# Interface edits in a minibinder against a TusA family sulfurtransferase

The target is a sulfurtransferase TusA family protein from Ursidibacter.

Target sequence: MDYQLDLTAYSCPLPLLITKRAIQQLNKGDCLLLKVSPYIIFSDFELLCQQQGDLSITQKANNKYEWLINKN

Starting binder sequence: DKEALKEAIEEILEELRKYSPDSTEEEYEQIAEFLFDEAEQAGGDAKKAVEILEDAVEIILLGLSASAKLAVALYKLVEKYEKRVN

A model of the two together, with the target as the first chain:
């Protein structure tokens, strides 16, 4: 299933905390779209995905402030 | 049990205020509510609640690019909570 999470209203560390909760609920084949503020750090979310395992994260080519997490 | 959890979260927020003084009280309240809701998912299992709180602290420290001093302080607060509920 495809999910969407708007993080633009939140300040650090809330975007990471909220994302951590969301990715724990993902099942194999699910996709989570993050909408992020310019000040949110991509590498922090890469580390979060690495800790969880079986997750990939990419920035969309057409909008660098939309990040896709796929549960493998 | 809920009283101990609430006290632990308040102590964590006090340490965060020392290192992030520019955050609004609303932002701290959102963090507190998030932590409380996450730990309550343990359903009264103190070991699970401690694990949840530890995981959240790790993410907080990552998101703030926190100093070693803040990291030590926050993990000590989680340890204090663990001793109180075990």
């Amino acid at each position: 299933m495809d999910y969407q999470l708007d993080l633009t209203a939140y300040s650090c560390p809330l975007p990471l905390l909220i994302t951590k909760r969301a990715i724990q609920q993902l099942n194999k084949g699910d996709c989570l779209l993050l909408k992020v503020s310019p000040y949110i750090i991509f590498s922090d979310f890469e580390l979060l995905c690495q800790q969880q395992g079986d997750l990939s994260i990419t920035q969309k080519a057409n909008n660098k402030y939309e990040w896709l997490i796929n549960k493998n | 049990d809920k009283e101990a959890l609430k006290e632990a979260i308040e102590e964590i927020l006090e340490e965060l205020r020392k290192y992030s003084p520019d955050s609004t009280e609303e932002e701290y309240e959102q963090i507190a509510e998030f932590l409380f809701d996450e730990a309550e998912q343990a359903g009264g299992d103190a070991k699970k609640a401690v694990e949840i709180l530890e995981d959240a602290v790790e993410i907080i420290l990552l998101g703030l690019s926190a100093s070693a001093k803040l990291a030590v302080a926050l993990y000590k607060l989680v340890e204090k909570y663990e001793k109180r509920v075990n």

All structures and binding outcomes here are computational predictions, and none has been checked by experiment.

## L62A

The first mutant shortens L62 in helix 3 of the starting binder, which has no reliable placement on the target and thus no assignable contacts. L62A is predicted to render the binder less potent at binding the target. The mutant cannot be placed either, so contacts do not explain the decline. The starting design remains the running best.

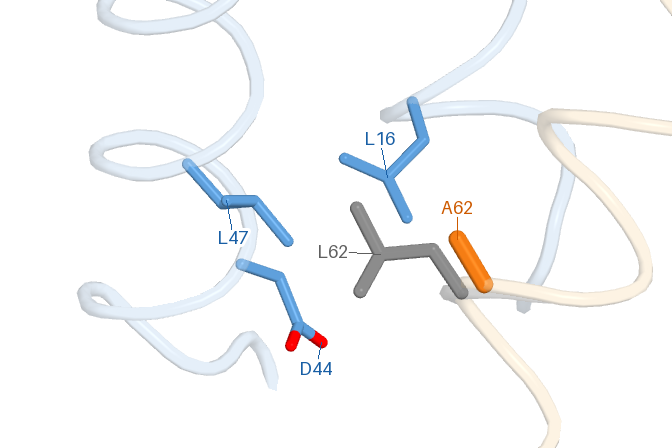
L62A with target L16, D44 and L47; close-ups show the old side chain in gray, the new one in orange and target residues in blue. In every panel, a dashed line is a polar contact in that particular model; the text goes by what most predictions agree on, which may be fewer bonds.

## Q30M and S65R

These edits replace Q30 in helix 2 and loop residue S65 of the still unplaced binder. In predicted binding, the variant is improved, and it becomes the running best. M30 rests against target Y10 and L14, while R65 forms a salt bridge with target D44. A nonpolar contact and a charge pair plausibly anchor the binder, though their contributions cannot be separated.

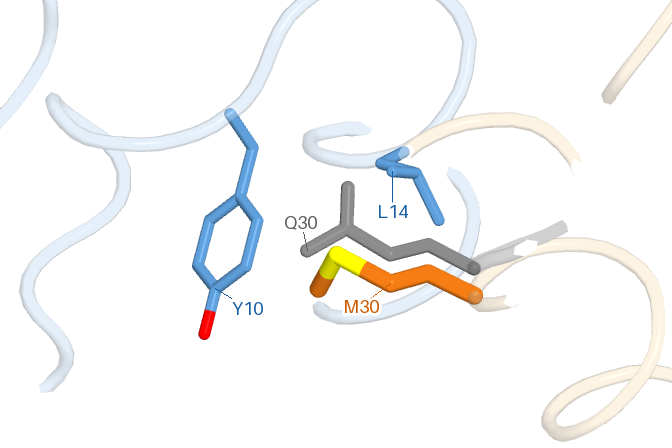
Q30M with target Y10 and L14.

## V50T and L62I

In binder helix 3, V50 makes no consistent target contact, whereas L62 lies against target L16 and D44. With V50T and L62I, the modelled complex seems about as tightly bound, and neither edit is kept. T50 stays off the interface, and I62 retains only D44. Binder E27 gains a hydrogen bond to the backbone of target S11, which may offset the lost packing.

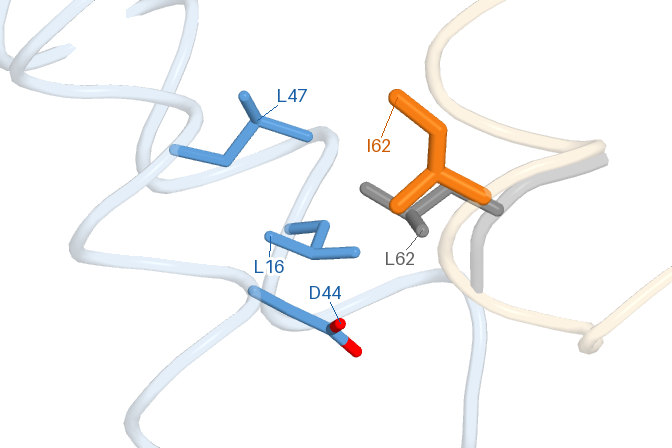
L62I with target L16, D44 and L47.

## F34Y and R65A

Binder F34, in helix 2, covers target L17, I18 and R21, and R65 pairs with target D44. For the F34Y and R65A variant, the predicted strength of binding shrinks, and both edits are dropped. The binder no longer docks reliably. Alanine cannot form the salt bridge, a likely cause, but the added tyrosine hydroxyl may also contribute.

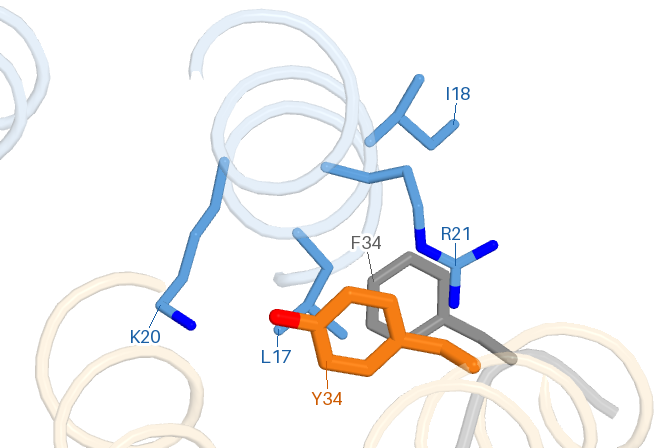
F34Y with target L17, I18, K20 and R21.

## F34I and D37E

This mutant exchanges the same ring over target L17, I18 and R21 for isoleucine and lengthens binder D37, which only grazes R21 from the next helical turn. The pair amounts to a predicted upgrade to binding and is carried forward. I34 keeps L17 and R21, E37 forms a salt bridge with R21, and binder E27 gains a hydrogen bond to the target S11 backbone. Glutamate's extra methylene probably brings its charge within reach of the arginine, although neither edit is tested alone.

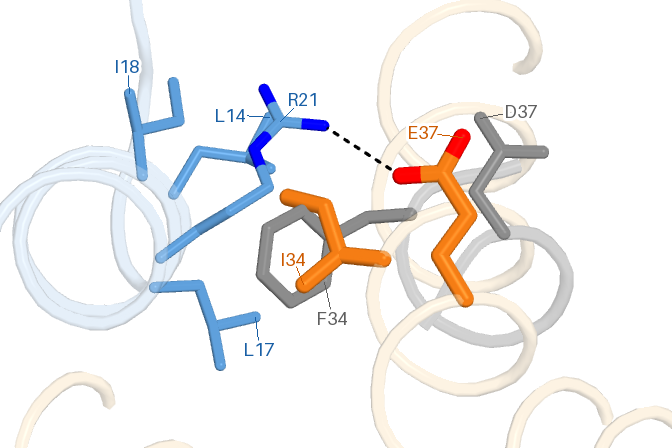
F34I and D37E with target L14, L17, I18 and R21.

## A56Y

Binder A56, in helix 3, makes only marginal contact with target L17 and K20. A56Y renders the binder far more potent in predicted binding and joins the running best. Y56 lies against target L17, K20 and R21 and hydrogen-bonds to Q24. Binder E38 also shifts its salt bridge from target K20 to R21 and settles against that arginine. The ring likely fills space that alanine leaves open, meeting the nonpolar stems of the basic side chains while its hydroxyl finds a polar partner.

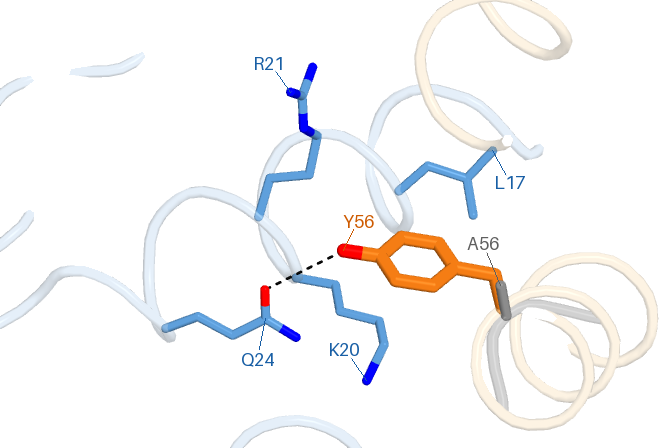
A56Y with target L17, K20, R21 and Q24.

## L16V, A32G, I59V and I60V

The binder's own L16 (helix 1) and A32 (helix 2) have no lasting target contact. In helix 3, I59 meets target L16, L17, K20 and L48, and I60 meets target P13 and L17. Predicted binding is essentially unchanged by the four edits, and the running best stands. V16 and G32 remain uninvolved, V59 loses L48 and V60 keeps both partners, while binder Y56 adds packing with target Q24. Valine apparently preserves enough of the nonpolar surface.

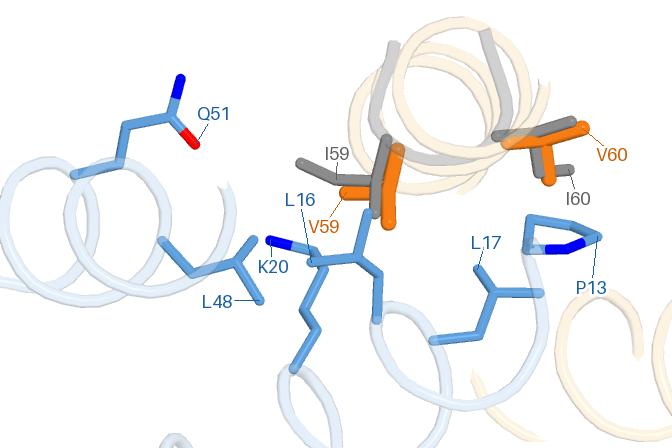
I59V and I60V with target P13, L16, L17, K20, L48 and Q51.

## M30L, Y56H, G63A and L64R

Binder M30 contacts target Y10 and L14, and Y56 engages target L17, K20, R21 and Q24. Late in helix 3, G63 skims target C12, P13 and L16, and L64 rests on P13. With these edits, the modelled complex seems far more loosely bound, and all are discarded.

L30 keeps its partners, but H56 loses R21 and the Q24 hydrogen bond. A63 presses on P13, R64 moves to C12, and binder L62 loses target L16. The smaller ring and crowding at the helix end are both plausible causes.

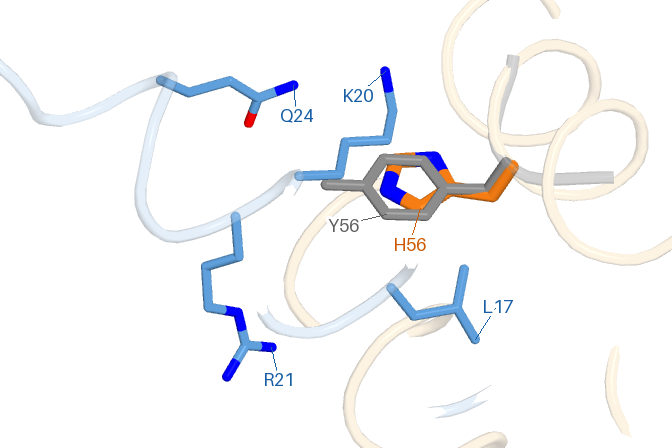
Y56H with target L17, K20, R21 and Q24.

## I34T, E38L, L64R and R65V

Binder I34 and E38 both lean on target R21, with E38 also pairing with its charge. L64 contacts target P13, and R65 bridges to target D44. For this variant, the computed strength of binding shrinks sharply, and the running best is retained. No dependable docking emerges. Removing two salt-bridging residues while making two nonpolar positions polar probably costs too much.

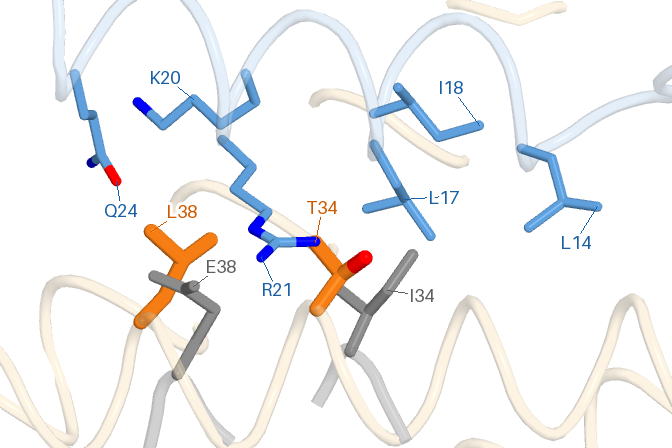
I34T and E38L with target L14, L17, I18, K20, R21 and Q24.

## M30W, Y56Q, L62N and R65S

Binder M30 sits on target Y10 and L14, and Y56 spans target L17, K20, R21 and Q24. L62 touches target L16, D44 and L47, and R65 pairs with D44. Together the edits are a large predicted downgrade to binding and are not kept. The binder's position becomes uncertain, perhaps because of tryptophan's bulk, reduced nonpolar surface at 56 and 62, or the missing charge at 65.

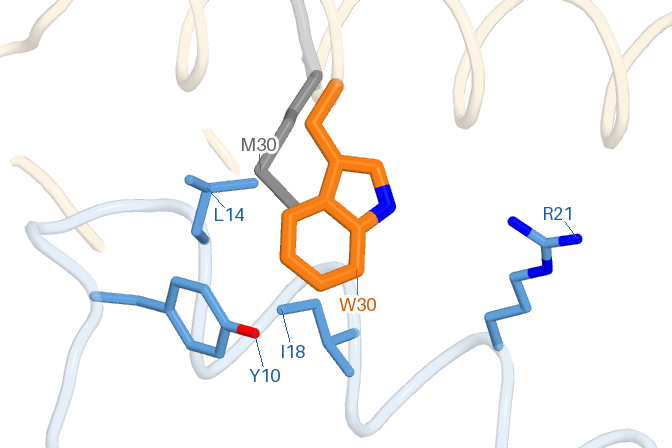
M30W with target Y10, L14, I18 and R21.

## E38D and R65A

Binder E38 and R65 form salt bridges with target R21 and D44, respectively. E38D with R65A is expected to render the binder much less potent, and the pair is set aside. D38 only brushes target R21 and Q24, and A65 has no stable partner. Binder Y56 loses its hydrogen bond to Q24, while L64 gains target C12. Since aspartate keeps the charge, reach may matter at 38, but this effect is confounded with the loss of R65.

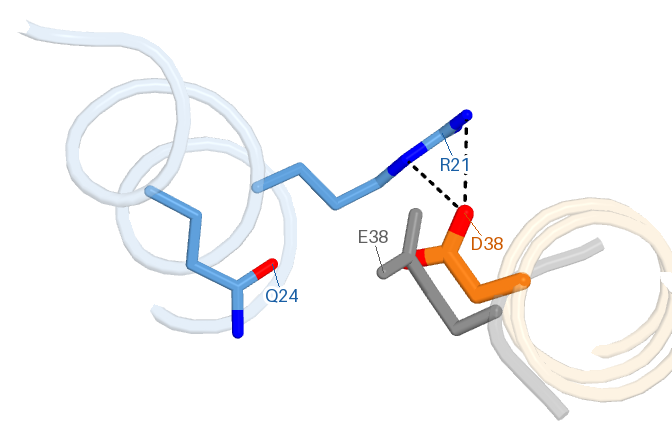
E38D with target R21 and Q24.

## S23T, E38M, Y56R and G63A

Binder loop residue S23 lightly touches target C12, and G63 skims target C12, P13 and L16. E38 pairs with target R21, beside Y56 on L17, K20, R21 and Q24. In predicted binding, the variant is severely impaired, so the running best stays. New contacts cannot be assigned with confidence. Removing an acid and adding an arginine near target K20 and R21 may create repulsion, and alanine may crowd position 63.

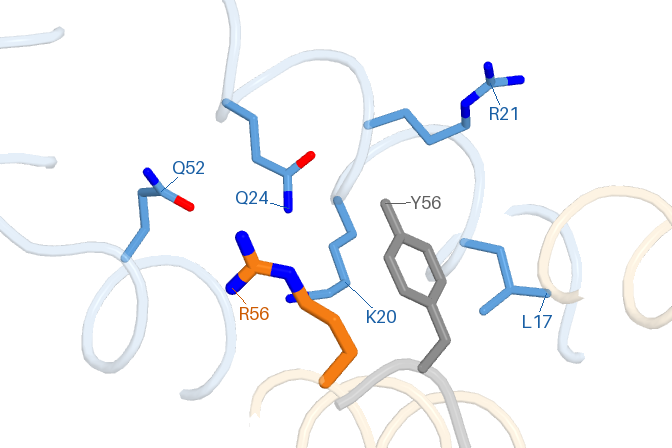
Y56R, with the variant laid onto the earlier design's pose, and target L17, K20, R21, Q24 and Q52.

## D22Q, S23L, V50T and I59V

Binder D22, in a loop, and V50 lack consistent target contacts. S23 just reaches target C12, and I59 meets target L16, L17, K20 and L48. With these edits, the modelled complex seems more tightly bound, and all four enter the running best. L23 now rests against target P13, V59 keeps the isoleucine's partners, and Q22 and T50 stay off the interface. Leucine on the nonpolar proline ring is the likeliest explanation, though no mutant isolates it.

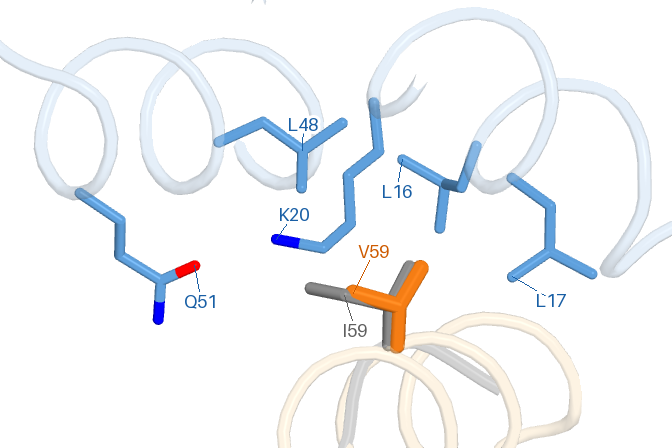
I59V with target L16, L17, K20, L48 and Q51.

## D55E

Binder D55, in helix 3, makes glancing contact with target K20. For the D55E variant, the predicted strength of binding persists at about the same level, and the edit is not adopted. E55 does form a salt bridge with K20. The cost of desolvating and ordering two flexible side chains may cancel the benefit.

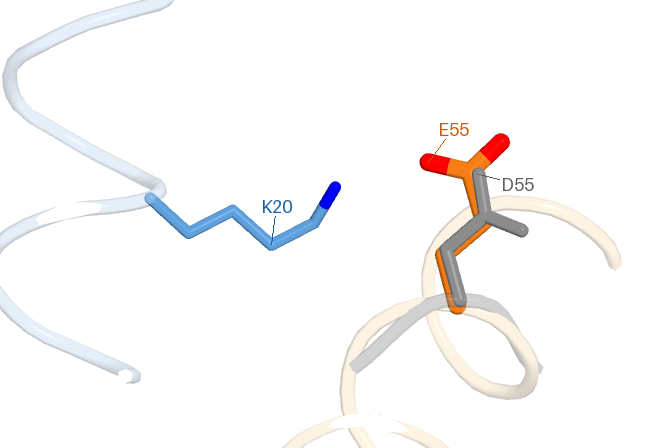
D55E with target K20.

## E27W, D55Y, V59L and G63V

Binder E27, in helix 2, hydrogen-bonds to target S11 and contacts L14, while D55 grazes target K20. V59 sits among target L16, L17, K20 and L48, and G63 lies close to C12, P13 and L16. The set is a major predicted downgrade to binding and is rejected. The mutant has no trustworthy placement. Every edit adds bulk, so steric crowding is a reasonable inference.

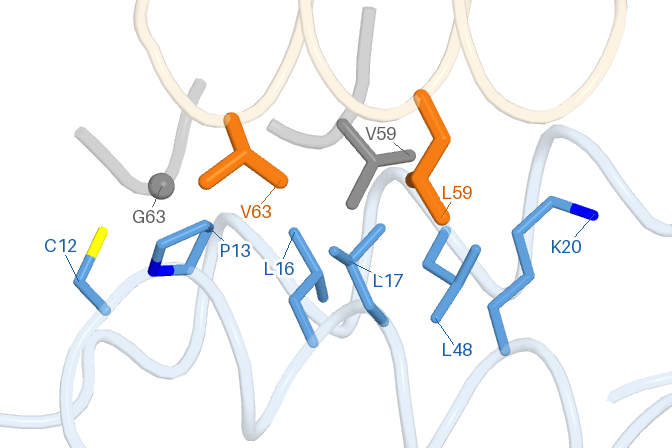
V59L and G63V with target C12, P13, L16, L17, K20 and L48.

## I60V and V72E

Binder I60 contacts target P13 and L17, whereas V72, in helix 4, has no regular target partner. The edits are predicted to render the binder neither more nor less potent, and are left out. V60 loses P13, E72 remains uninvolved, and binder I34 picks up target L17. Neighboring nonpolar residues may compensate for the smaller side chain.

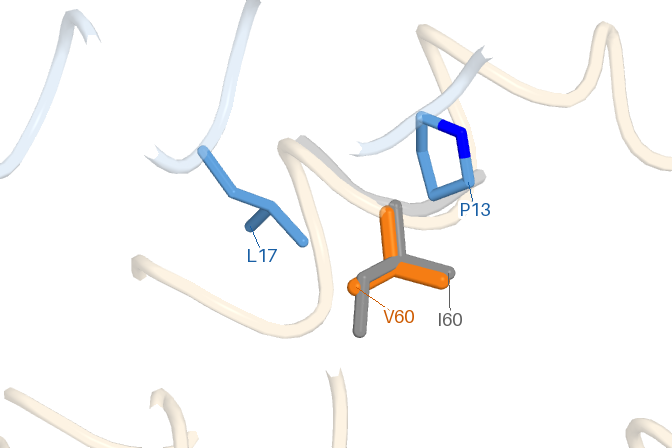
I60V with target P13 and L17.

## L62I

Binder L62, which lies against target L16 and D44, now changes to isoleucine alone. Predicted binding is about unchanged, and leucine stays. I62 again keeps D44 and loses L16, suggesting that this particular contact with target L16 is dispensable.

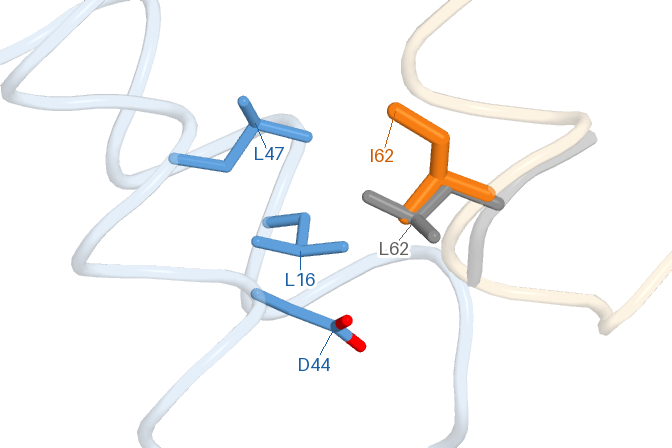
L62I with target L16, D44 and L47.

## L23N, I31Y, D55Q and L62R

Binder L23 rests on target P13, and I31, in helix 2, on P13, L14 and L17. D55 grazes target K20, and L62 meets target L16 and D44. With these edits, the modelled complex seems much more loosely bound, and none is kept.

N23 only skims target S11, C12 and P13, Y31 and Q55 keep their predecessors' partners, and R62 shifts to target L47. Binder E38 loses its R21 salt bridge and a hydrogen bond to target Q24, and Y56 trades packing against R21 for a hydrogen bond to its backbone. Binder I34 and L64 gain target L17 and C12, respectively. Lost nonpolar packing and a bulkier residue 31 may together displace the interface.

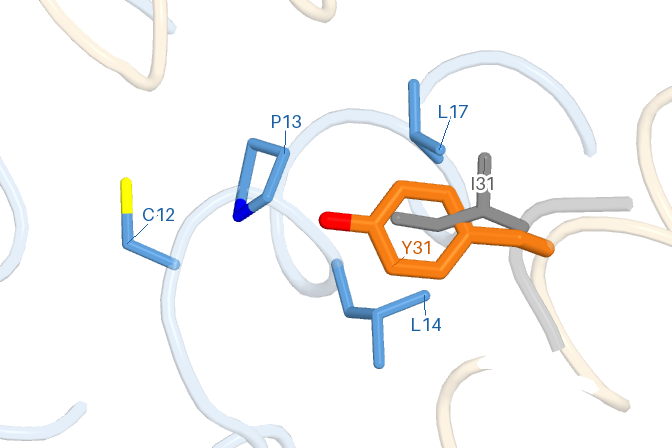
I31Y with target C12, P13, L14 and L17.

## The overall best design

The best design carries D22Q, S23L, Q30M, F34I, D37E, V50T, A56Y, I59V and S65R. It has a confidently modelled interface and is predicted to bind far better than the start.

Final sequence: DKEALKEAIEEILEELRKYSPQLTEEEYEMIAEILFEEAEQAGGDAKKATEILEDYVEVILLGLRASAKLAVALYKLVEKYEKRVN

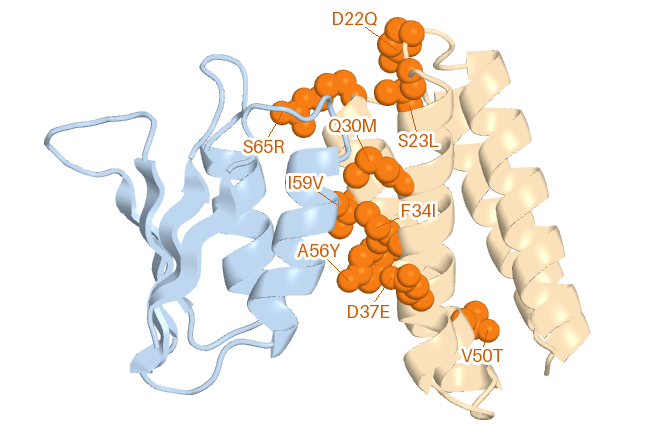
The final complex, with the target in pale blue, the binder in pale orange and side chains that differ from the start as orange spheres.

## What the target wants from a binder

The predictions favor nonpolar coverage of target Y10, P13, L14, L16 and L17, supplied by binder L23, M30, I31, V59, I60, L62 and L64. Either isoleucine or valine serves at 59 and 60, and either leucine or isoleucine at 62. The clearest single gain is tyrosine at 56, which lies along target K20 and R21 and hydrogen-bonds to Q24.

Around this patch, the favored side chains are long and charged: glutamates at binder 37 and 38 for target R21, which I34 also contacts, arginine at 65 for target D44, and glutamate at 27 for a hydrogen bond to target S11. An extra salt bridge from 55 to target K20 brings no evident gain.

The predictions argue against trimming binder L62 to alanine, at least in the starting design. They also disfavor replacing E38, Y56 or R65, enlarging G63, and placing polar residues at 62 or 64, although those changes appear only alongside other edits and their individual costs remain uncertain.